Changing a minibinder against TsaE

The target is the tRNA threonylcarbamoyladenosine biosynthesis protein TsaE from an unclassified Candidatus Peregrinibacteria organism.

Target sequence: MPILISHCTQQTFELGKQLGLKLKPGNLVCLYGDLGAGKTVLTQGIAAGLGIDPQKIKSPTFVFARDYPLKKGRFYHLDLYRIEGKVSWQGLGLEEILGNPENICVIEWADRIQDDLPKKRIEVRIEGRGEGKRKIVIK

Starting binder sequence: SEEEKREIRAIADKLVEKLRKAPSPALFPILFLRFIFELQDKGLDVDGYFVEILEYIMEQAKDNPDIYNEFKEVYDEALQ

Co-folded model of the target and the binder:
């Protein structure tokens, strides 16, 4: 139940960067929170911690997924916002993406396929608190 | 365990020292996250002692309003 308070967008980015610096090949990060809670800003921070230009991070909401090269493997940014109900991800190739030990994956709206997600994952919940503040819980 | 609590408090003392020396309160959430990661890396029960950790930090920093108020805010969220 570790809780963090971000007081502004820049702190949300910097917290994401600290998480990105700790990530290792094979890690999966699942982001939860309402629309506009700051999930993409956090993902931009994570990307910066991985050595990816954060300005290249675009929301993949309408295209489902975007990927970016790492020195080894790839960074995948998935957004499941448009998926409703349970969805089989075997037919979409997600098993190969999430099963590759060289990939690092971030999934926004991960609750849309919670039952199919790997048990070994990092869960991050981000909730707005008004005035630019965010409550952030990392499990 | 009392041994685990003593180890957590020793690391929290180092956090408070870093917070006092920080050039800006804007760094406090970042320093706190790194402290949480250190406890987790050492296998310490951050979840089980989280409220006690916050109470300890607040007591050690009660003379410093910037630090105290930051961790009071986290503490209030943890009690909801």
């Amino acid at each position: 139940m570790p809780i963090l308070i971000s007081h502004c967008t820049q702190q949300t980015f910097e917290l994401g960067k600290q998480l990105g610096l700790k990530l290792k090949p094979g890690n999966l990060v699942c982001l939860y929170g309402d629309l506009g809670a700051g999930k993409t800003v956090l993902t931009q921070g994570i990307a910066a911690g991985l050595g990816i230009d954060p300005q290249k991070i675009k929301s993949p909401t309408f295209v489902f997924a975007r990927d970016y090269p790492l020195k080894k493997g790839r960074f995948y940014h998935l957004d499941l916002y448009r998926i409703e109900g349970k969805v089989s991800w075997q037919g979409l190739g997600l098993e190969e993406i999430l099963g590759n030990p060289e990939n690092i994956c971030v999934i926004e709206w991960a609750d849309r396929i919670q039952d199919d997600l790997p048990k070994k994952r990092i869960e991050v919940r981000i909730e707005g608190r008004g005035e630019g503040k965010r409550k952030i819980v990392i499990k | 365990s009392e041994e685990e609590k003593r180890e957590i408090r020793a690391i929290a003392d180092k956090l408070v020292e870093k917070l006092r020396k920080a050039p800006s309160p804007a760094l406090f959430p970042i320093l706190f996250l790194r402290f949480i990661f250190e406890l987790q890396d050492k296998g310490l029960d951050v979840d089980g002692y989280f409220v006690e950790i916050l109470e300890y930090i607040m007591e050690q920093a009660k003379d410093n309003p910037d630090i105290y108020n930051e961790f009071k805010e986290v503490y209030d969220e943890a009690l909801q």

All structures and binding changes described here are computational predictions, not laboratory measurements.

R34E+E77R+A78K, when compared with the starting binder, our first incumbent, produces much looser predicted binding. In the incumbent, Arg34 in helix 2 rests against target Gln18. In helix 4, Glu77 forms salt bridges with target Arg129 and Lys135, and Ala78 grazes target Ile3. The candidate cannot be placed reliably on the target. Putting arginine opposite two positive charges is a plausible cause, but three simultaneous changes cannot be separated.

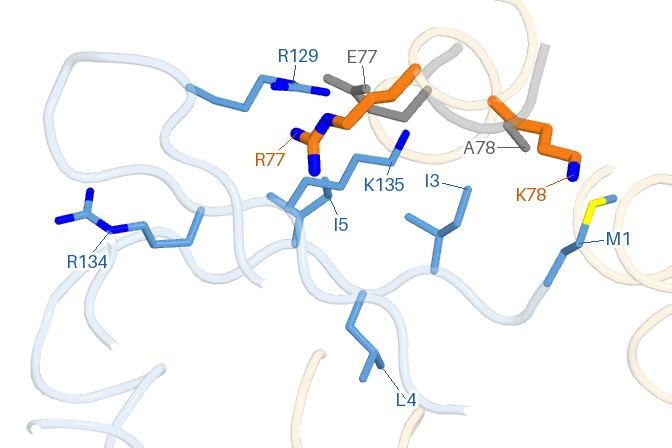
E77R and A78K laid onto the incumbent's pose near target Ile3, Arg129 and Lys135, with old side chains gray, new ones orange and target residues blue. The close-ups each come from a single predicted structure, whose polar contacts are dashed; the text goes by what most predictions agree on, which may be fewer bonds.

With the incumbent as the baseline, R34V+E70R sharply lowers predicted affinity. Valine offers less reach toward target Gln18, while arginine replaces the helix 4 glutamate that hydrogen-bonds to target His7. With no dependable model of the complex, either change could be responsible.

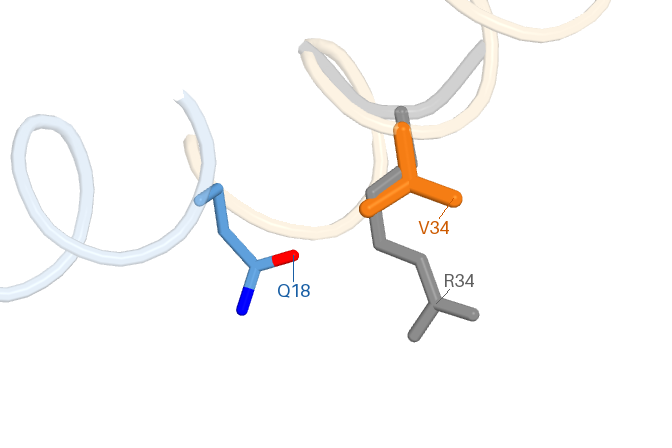
R34V beside target Gln18.

I36A, applied to this binder, yields a looser binder in the prediction. Ile36 in helix 2 lies against target Pro2. The candidate's position is uncertain, but a methyl group probably covers too little of the nonpolar proline ring.

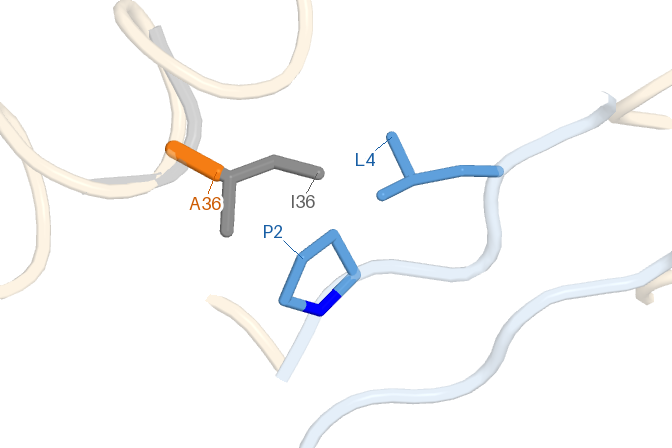
I36A beside target Pro2 and Leu4.

Introduced into this binder, L33E is a major setback for predicted binding. Leu33 in helix 2 nestles among target Leu4, Leu15 and Ile138, and the candidate finds no convincing fit. Burying a carboxylate in such a hydrophobic patch would strip away its water with no countercharge to compensate.

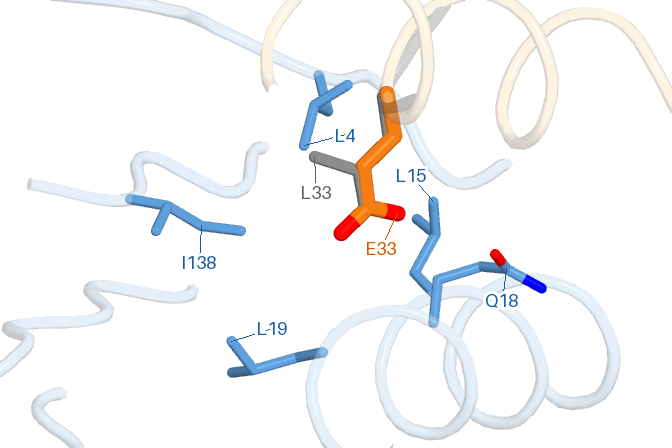
L33E laid onto the incumbent's pose near target Leu4, Leu15 and Ile138.

Compared with the incumbent, A26I+E73S produces looser modelled binding. Ala26 in helix 2 makes a backbone hydrogen bond to target Gln11. Glu73 in helix 4 touches target Ile5 and pairs with target Lys133. Serine cannot form that salt bridge, and isoleucine adds bulk, but the candidate's placement is too doubtful to show which matters.

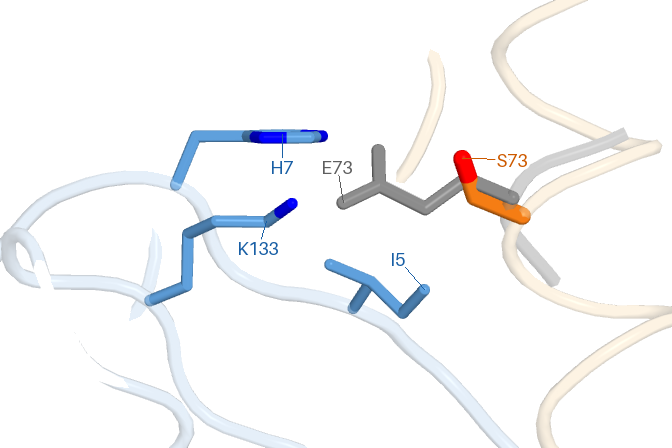
E73S beside target Ile5, His7 and Lys133.

Against the same baseline, D47E+Q60K raises predicted affinity. Both positions lie in helix 3. Asp47 hydrogen-bonds to the backbone of target Met1, whereas the longer Glu47 lies against that residue. Position 60 has no lasting contact with the target before or after. The extra methylene at 47 may help, although neither change is tested alone. This candidate becomes the incumbent.

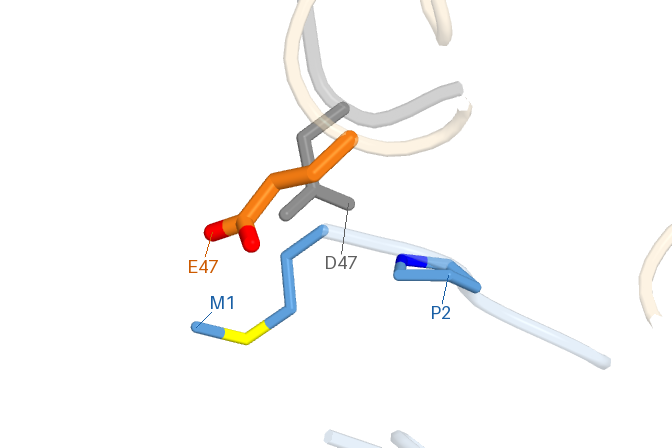
D47E beside target Met1 and Pro2.

E77D, applied to the new incumbent, yields a much looser predicted binder. Glu77 leans on target Ile5 and Arg129 and forms salt bridges with both Arg129 and Lys135. Asp77 keeps only the bridge to Arg129. Since the charge is unchanged, the lost reach seems to be the problem.

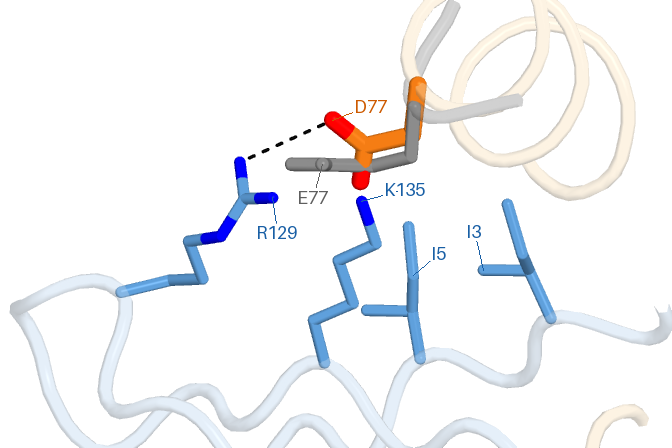
E77D beside target Ile5, Arg129 and Lys135.

Introduced into this binder, E70K+Q80A is expected to be a large setback for binding. Lysine cannot accept a hydrogen bond from target His7 as Glu70 can, and alanine trims the terminal Gln80, which only brushes target Arg129. No trustworthy complex emerges. Added positive charge near the target's basic residues may contribute, though here too the change at 70 has a companion.

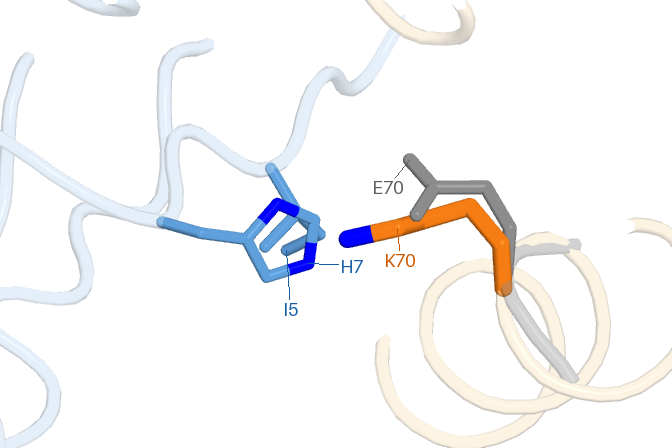
E70K laid onto the incumbent's pose near target Ile5 and His7.

D41F, when compared with the incumbent, produces looser predicted binding. Asp41 in helix 2 forms a salt bridge with target Lys22, while Phe41 makes no persistent contact. The ring apparently gains nothing to replace the charge pair.

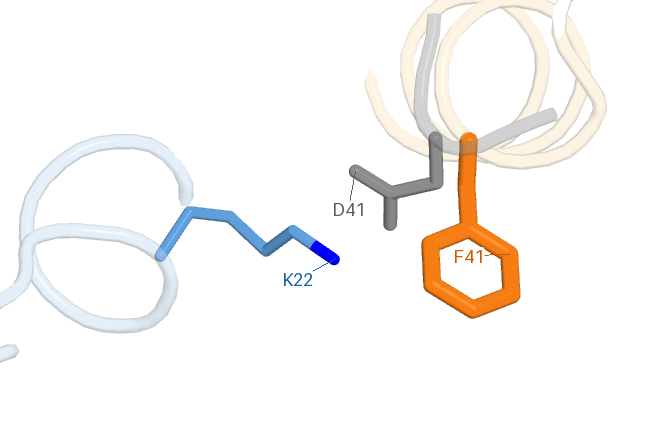
D41F beside target Lys22.

With the incumbent as the baseline, R34Q raises computed affinity. Arg34 simply rests against target Gln18, whereas Gln34 keeps that contact and adds a hydrogen bond. Amides can both donate and accept hydrogen bonds, which probably makes the two glutamines good partners. The bond from binder Glu70 to target His7 disappears, suggesting that it is dispensable. R34Q joins D47E+Q60K in the incumbent.

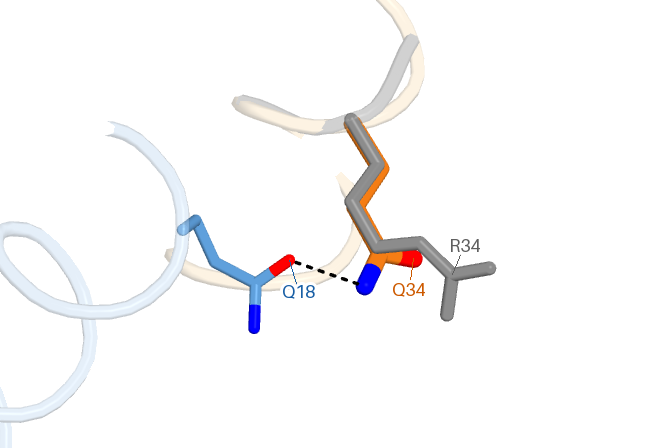
R34Q beside target Gln18.

Applied to this binder, F50M yields a far looser binder in the model. Phe50 in helix 3 covers target Pro2 and Ile3, but Met50 reaches only Pro2. Both are hydrophobic, so the broad, rigid shape of the ring probably matters.

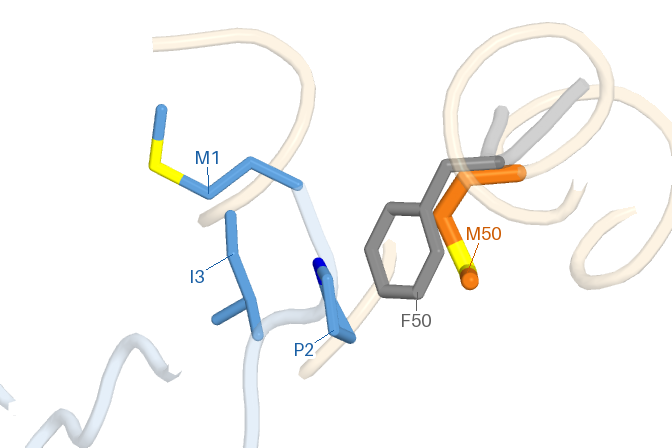
F50M beside target Pro2 and Ile3.

Introduced into this binder, R9K+Y49N is a roughly neutral change for predicted binding. Position 9 in helix 1 and position 49 in helix 3 make no sustained contact with the target in either design, which fits the outcome. The incumbent stays.

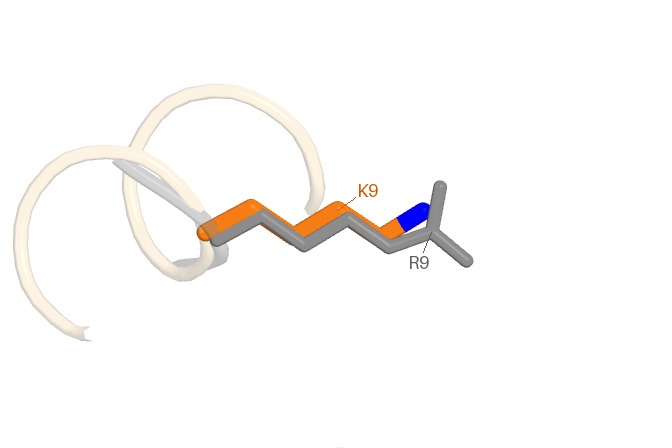
R9K, with no target residue close enough to be drawn.

Compared with the incumbent, E77Q produces much looser modelled binding. Gln77 hydrogen-bonds to target Arg129 and touches target Lys135, but both salt bridges are gone. The return of the bond between binder Glu70 and target His7 does not make up the difference. Aspartate keeps the charge and glutamine keeps the length, so this position appears to need both.

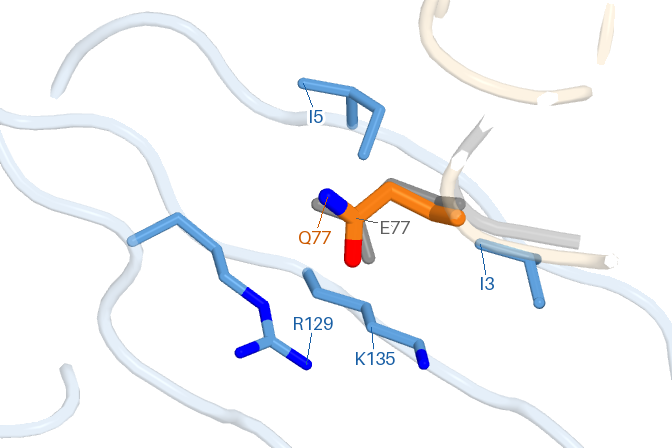
E77Q beside target Arg129 and Lys135.

Taking the incumbent as the baseline, V74M greatly lowers predicted affinity. Val74 in helix 4 sits against target Ile3, while Met74 contacts target Ile5 instead. The longer, flexible side chain seems a poor substitute for a compact one. As with F50M, a lost contact with Ile3 accompanies a large decline.

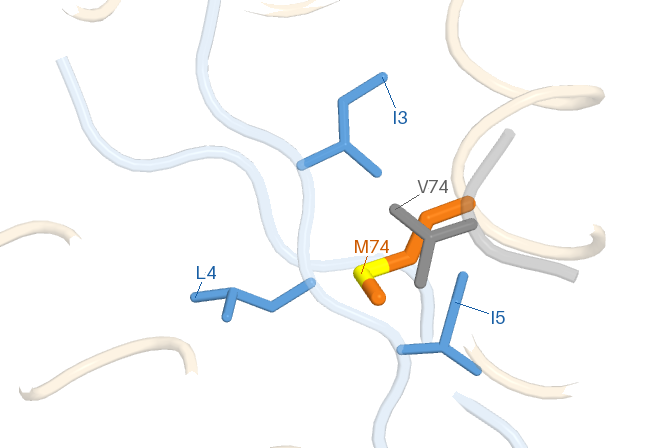
V74M beside target Ile3 and Ile5.

E47P+F50Y+E77K, applied to this binder, yields a much looser predicted binder. Proline replaces the glutamate against target Met1 and may distort helix 3. Tyrosine brings a hydroxyl toward target Pro2 and Ile3, and lysine reverses the charge facing target Arg129 and Lys135. The arrangement of the complex is unresolved. Earlier results make E77K suspect, but the other changes may contribute.

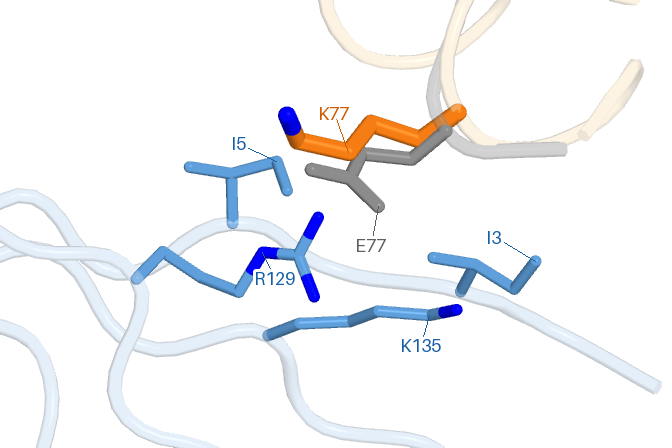
E77K beside target Arg129 and Lys135.

Introduced into this binder, F32Y+L33K+E77K is a severe setback for computed binding, and the model settles on no clear binding mode. Phe32 in helix 2 contacts target Leu4, next to the hydrophobic patch occupied by Leu33. Lysine at 33 would put a charge into that patch, and lysine at 77 would forfeit the salt bridges. With those two liabilities present, we learn little about Tyr32.

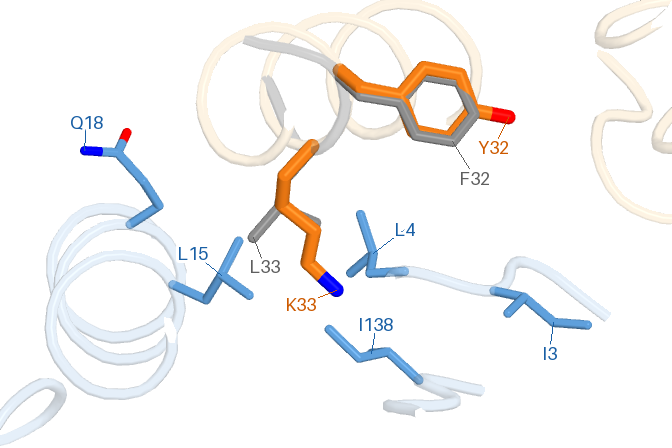
L33K and F32Y laid onto the incumbent's pose near target Leu4, Leu15 and Ile138.

K14E+A26D+V51I, when compared with the incumbent, produces tighter predicted binding. Asp26 keeps the backbone hydrogen bond that Ala26 makes to target Gln11. Binder positions 14 in helix 1 and 51 in helix 3 have no regular contact with the target before or after. The contacts do not explain the gain, and no single change can be credited. All three enter the incumbent.

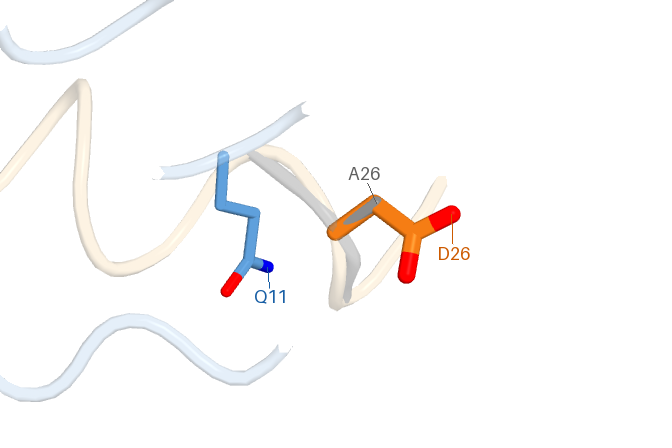
A26D beside target Gln11.

With this incumbent as the baseline, L33D+F37Y steeply lowers predicted affinity. Leu33 contacts target Leu4, Leu15 and Gln18, while Phe37, one helical turn along, lies against target Gln18, Leu19 and Lys22. The candidate has no credible docked structure. Aspartate probably suffers the same burial penalty as the other charged residues at 33, leaving the effect of Tyr37 unknown.

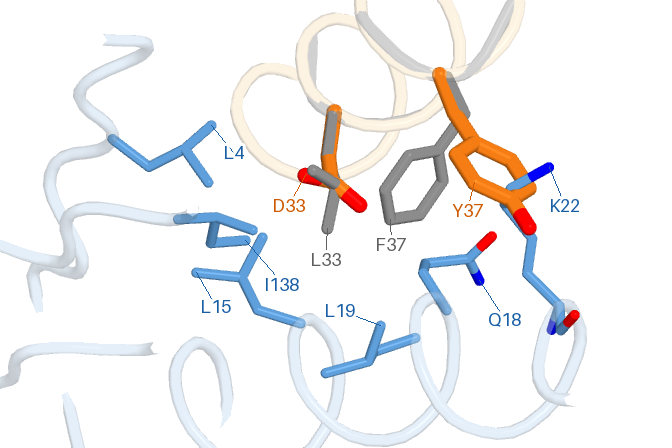
F37Y and L33D laid onto the incumbent's pose near target Leu4, Leu15, Gln18, Leu19 and Lys22.

D26R+Q34Y, applied to this binder, yields a far looser binder in the prediction. Arg26 retains the backbone hydrogen bond to target Gln11, and Tyr34 still touches and hydrogen-bonds to target Gln18. Elsewhere, binder Leu33 loses contact with that glutamine, and binder Glu70 regains its bond to target His7. These small shifts do not readily explain so large a drop, and either the charge reversal or the bulky ring could be involved.

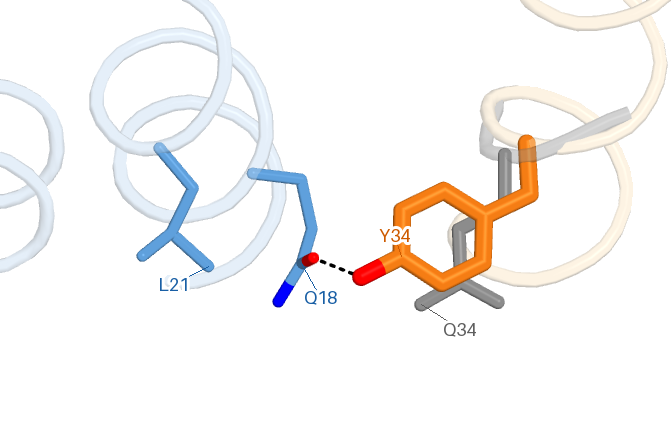
Q34Y beside target Gln18 and Leu21.

The best design overall carries K14E+A26D+R34Q+D47E+V51I+Q60K. It is predicted to bind much more tightly than the starting binder, and its interface is modelled with confidence.

Final binder sequence: SEEEKREIRAIADELVEKLRKAPSPDLFPILFLQFIFELQDKGLDVEGYFIEILEYIMEKAKDNPDIYNEFKEVYDEALQ

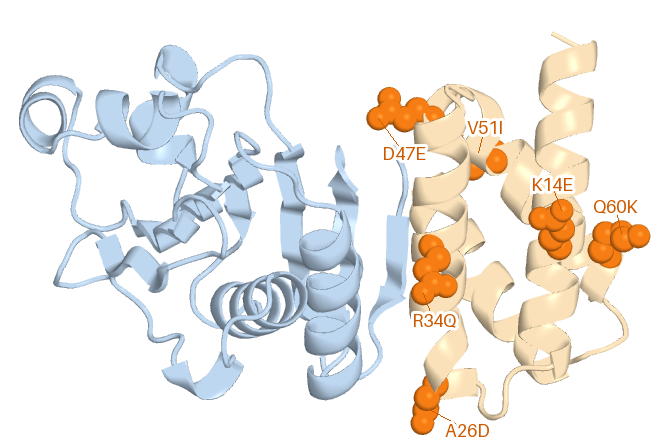
The final complex, with the target pale blue, the binder pale orange and side chains that differ from the start shown as orange spheres.

The predictions favor a hydrophobic center with well-fitted side chains: Leu33 against target Leu4 and Leu15, Ile36 against target Pro2, Phe50 across target Pro2 and Ile3, and compact Val74 on target Ile3. Binder Pro29, Ile30, Phe32 and Phe37 extend this surface, although none is tested alone.

Around that center, they favor acids facing the target's basic residues. Glu77 has both the charge and the reach for target Arg129 and Lys135, and Asp41 pairs with target Lys22. Glu73 pairs with target Lys133, though the evidence for its importance is less direct. Glutamine at 34 suits target Gln18, while Asp26 near target Gln11 and Glu47 against target Met1 are supported only as parts of combined changes.

The changes to avoid, according to these predictions, are a charge at 33, a shorter, neutral or positive side chain at 77, loss of the acid at 41, trimming Ile36 to alanine, and methionine at 50 or 74, where being hydrophobic does not appear to be enough.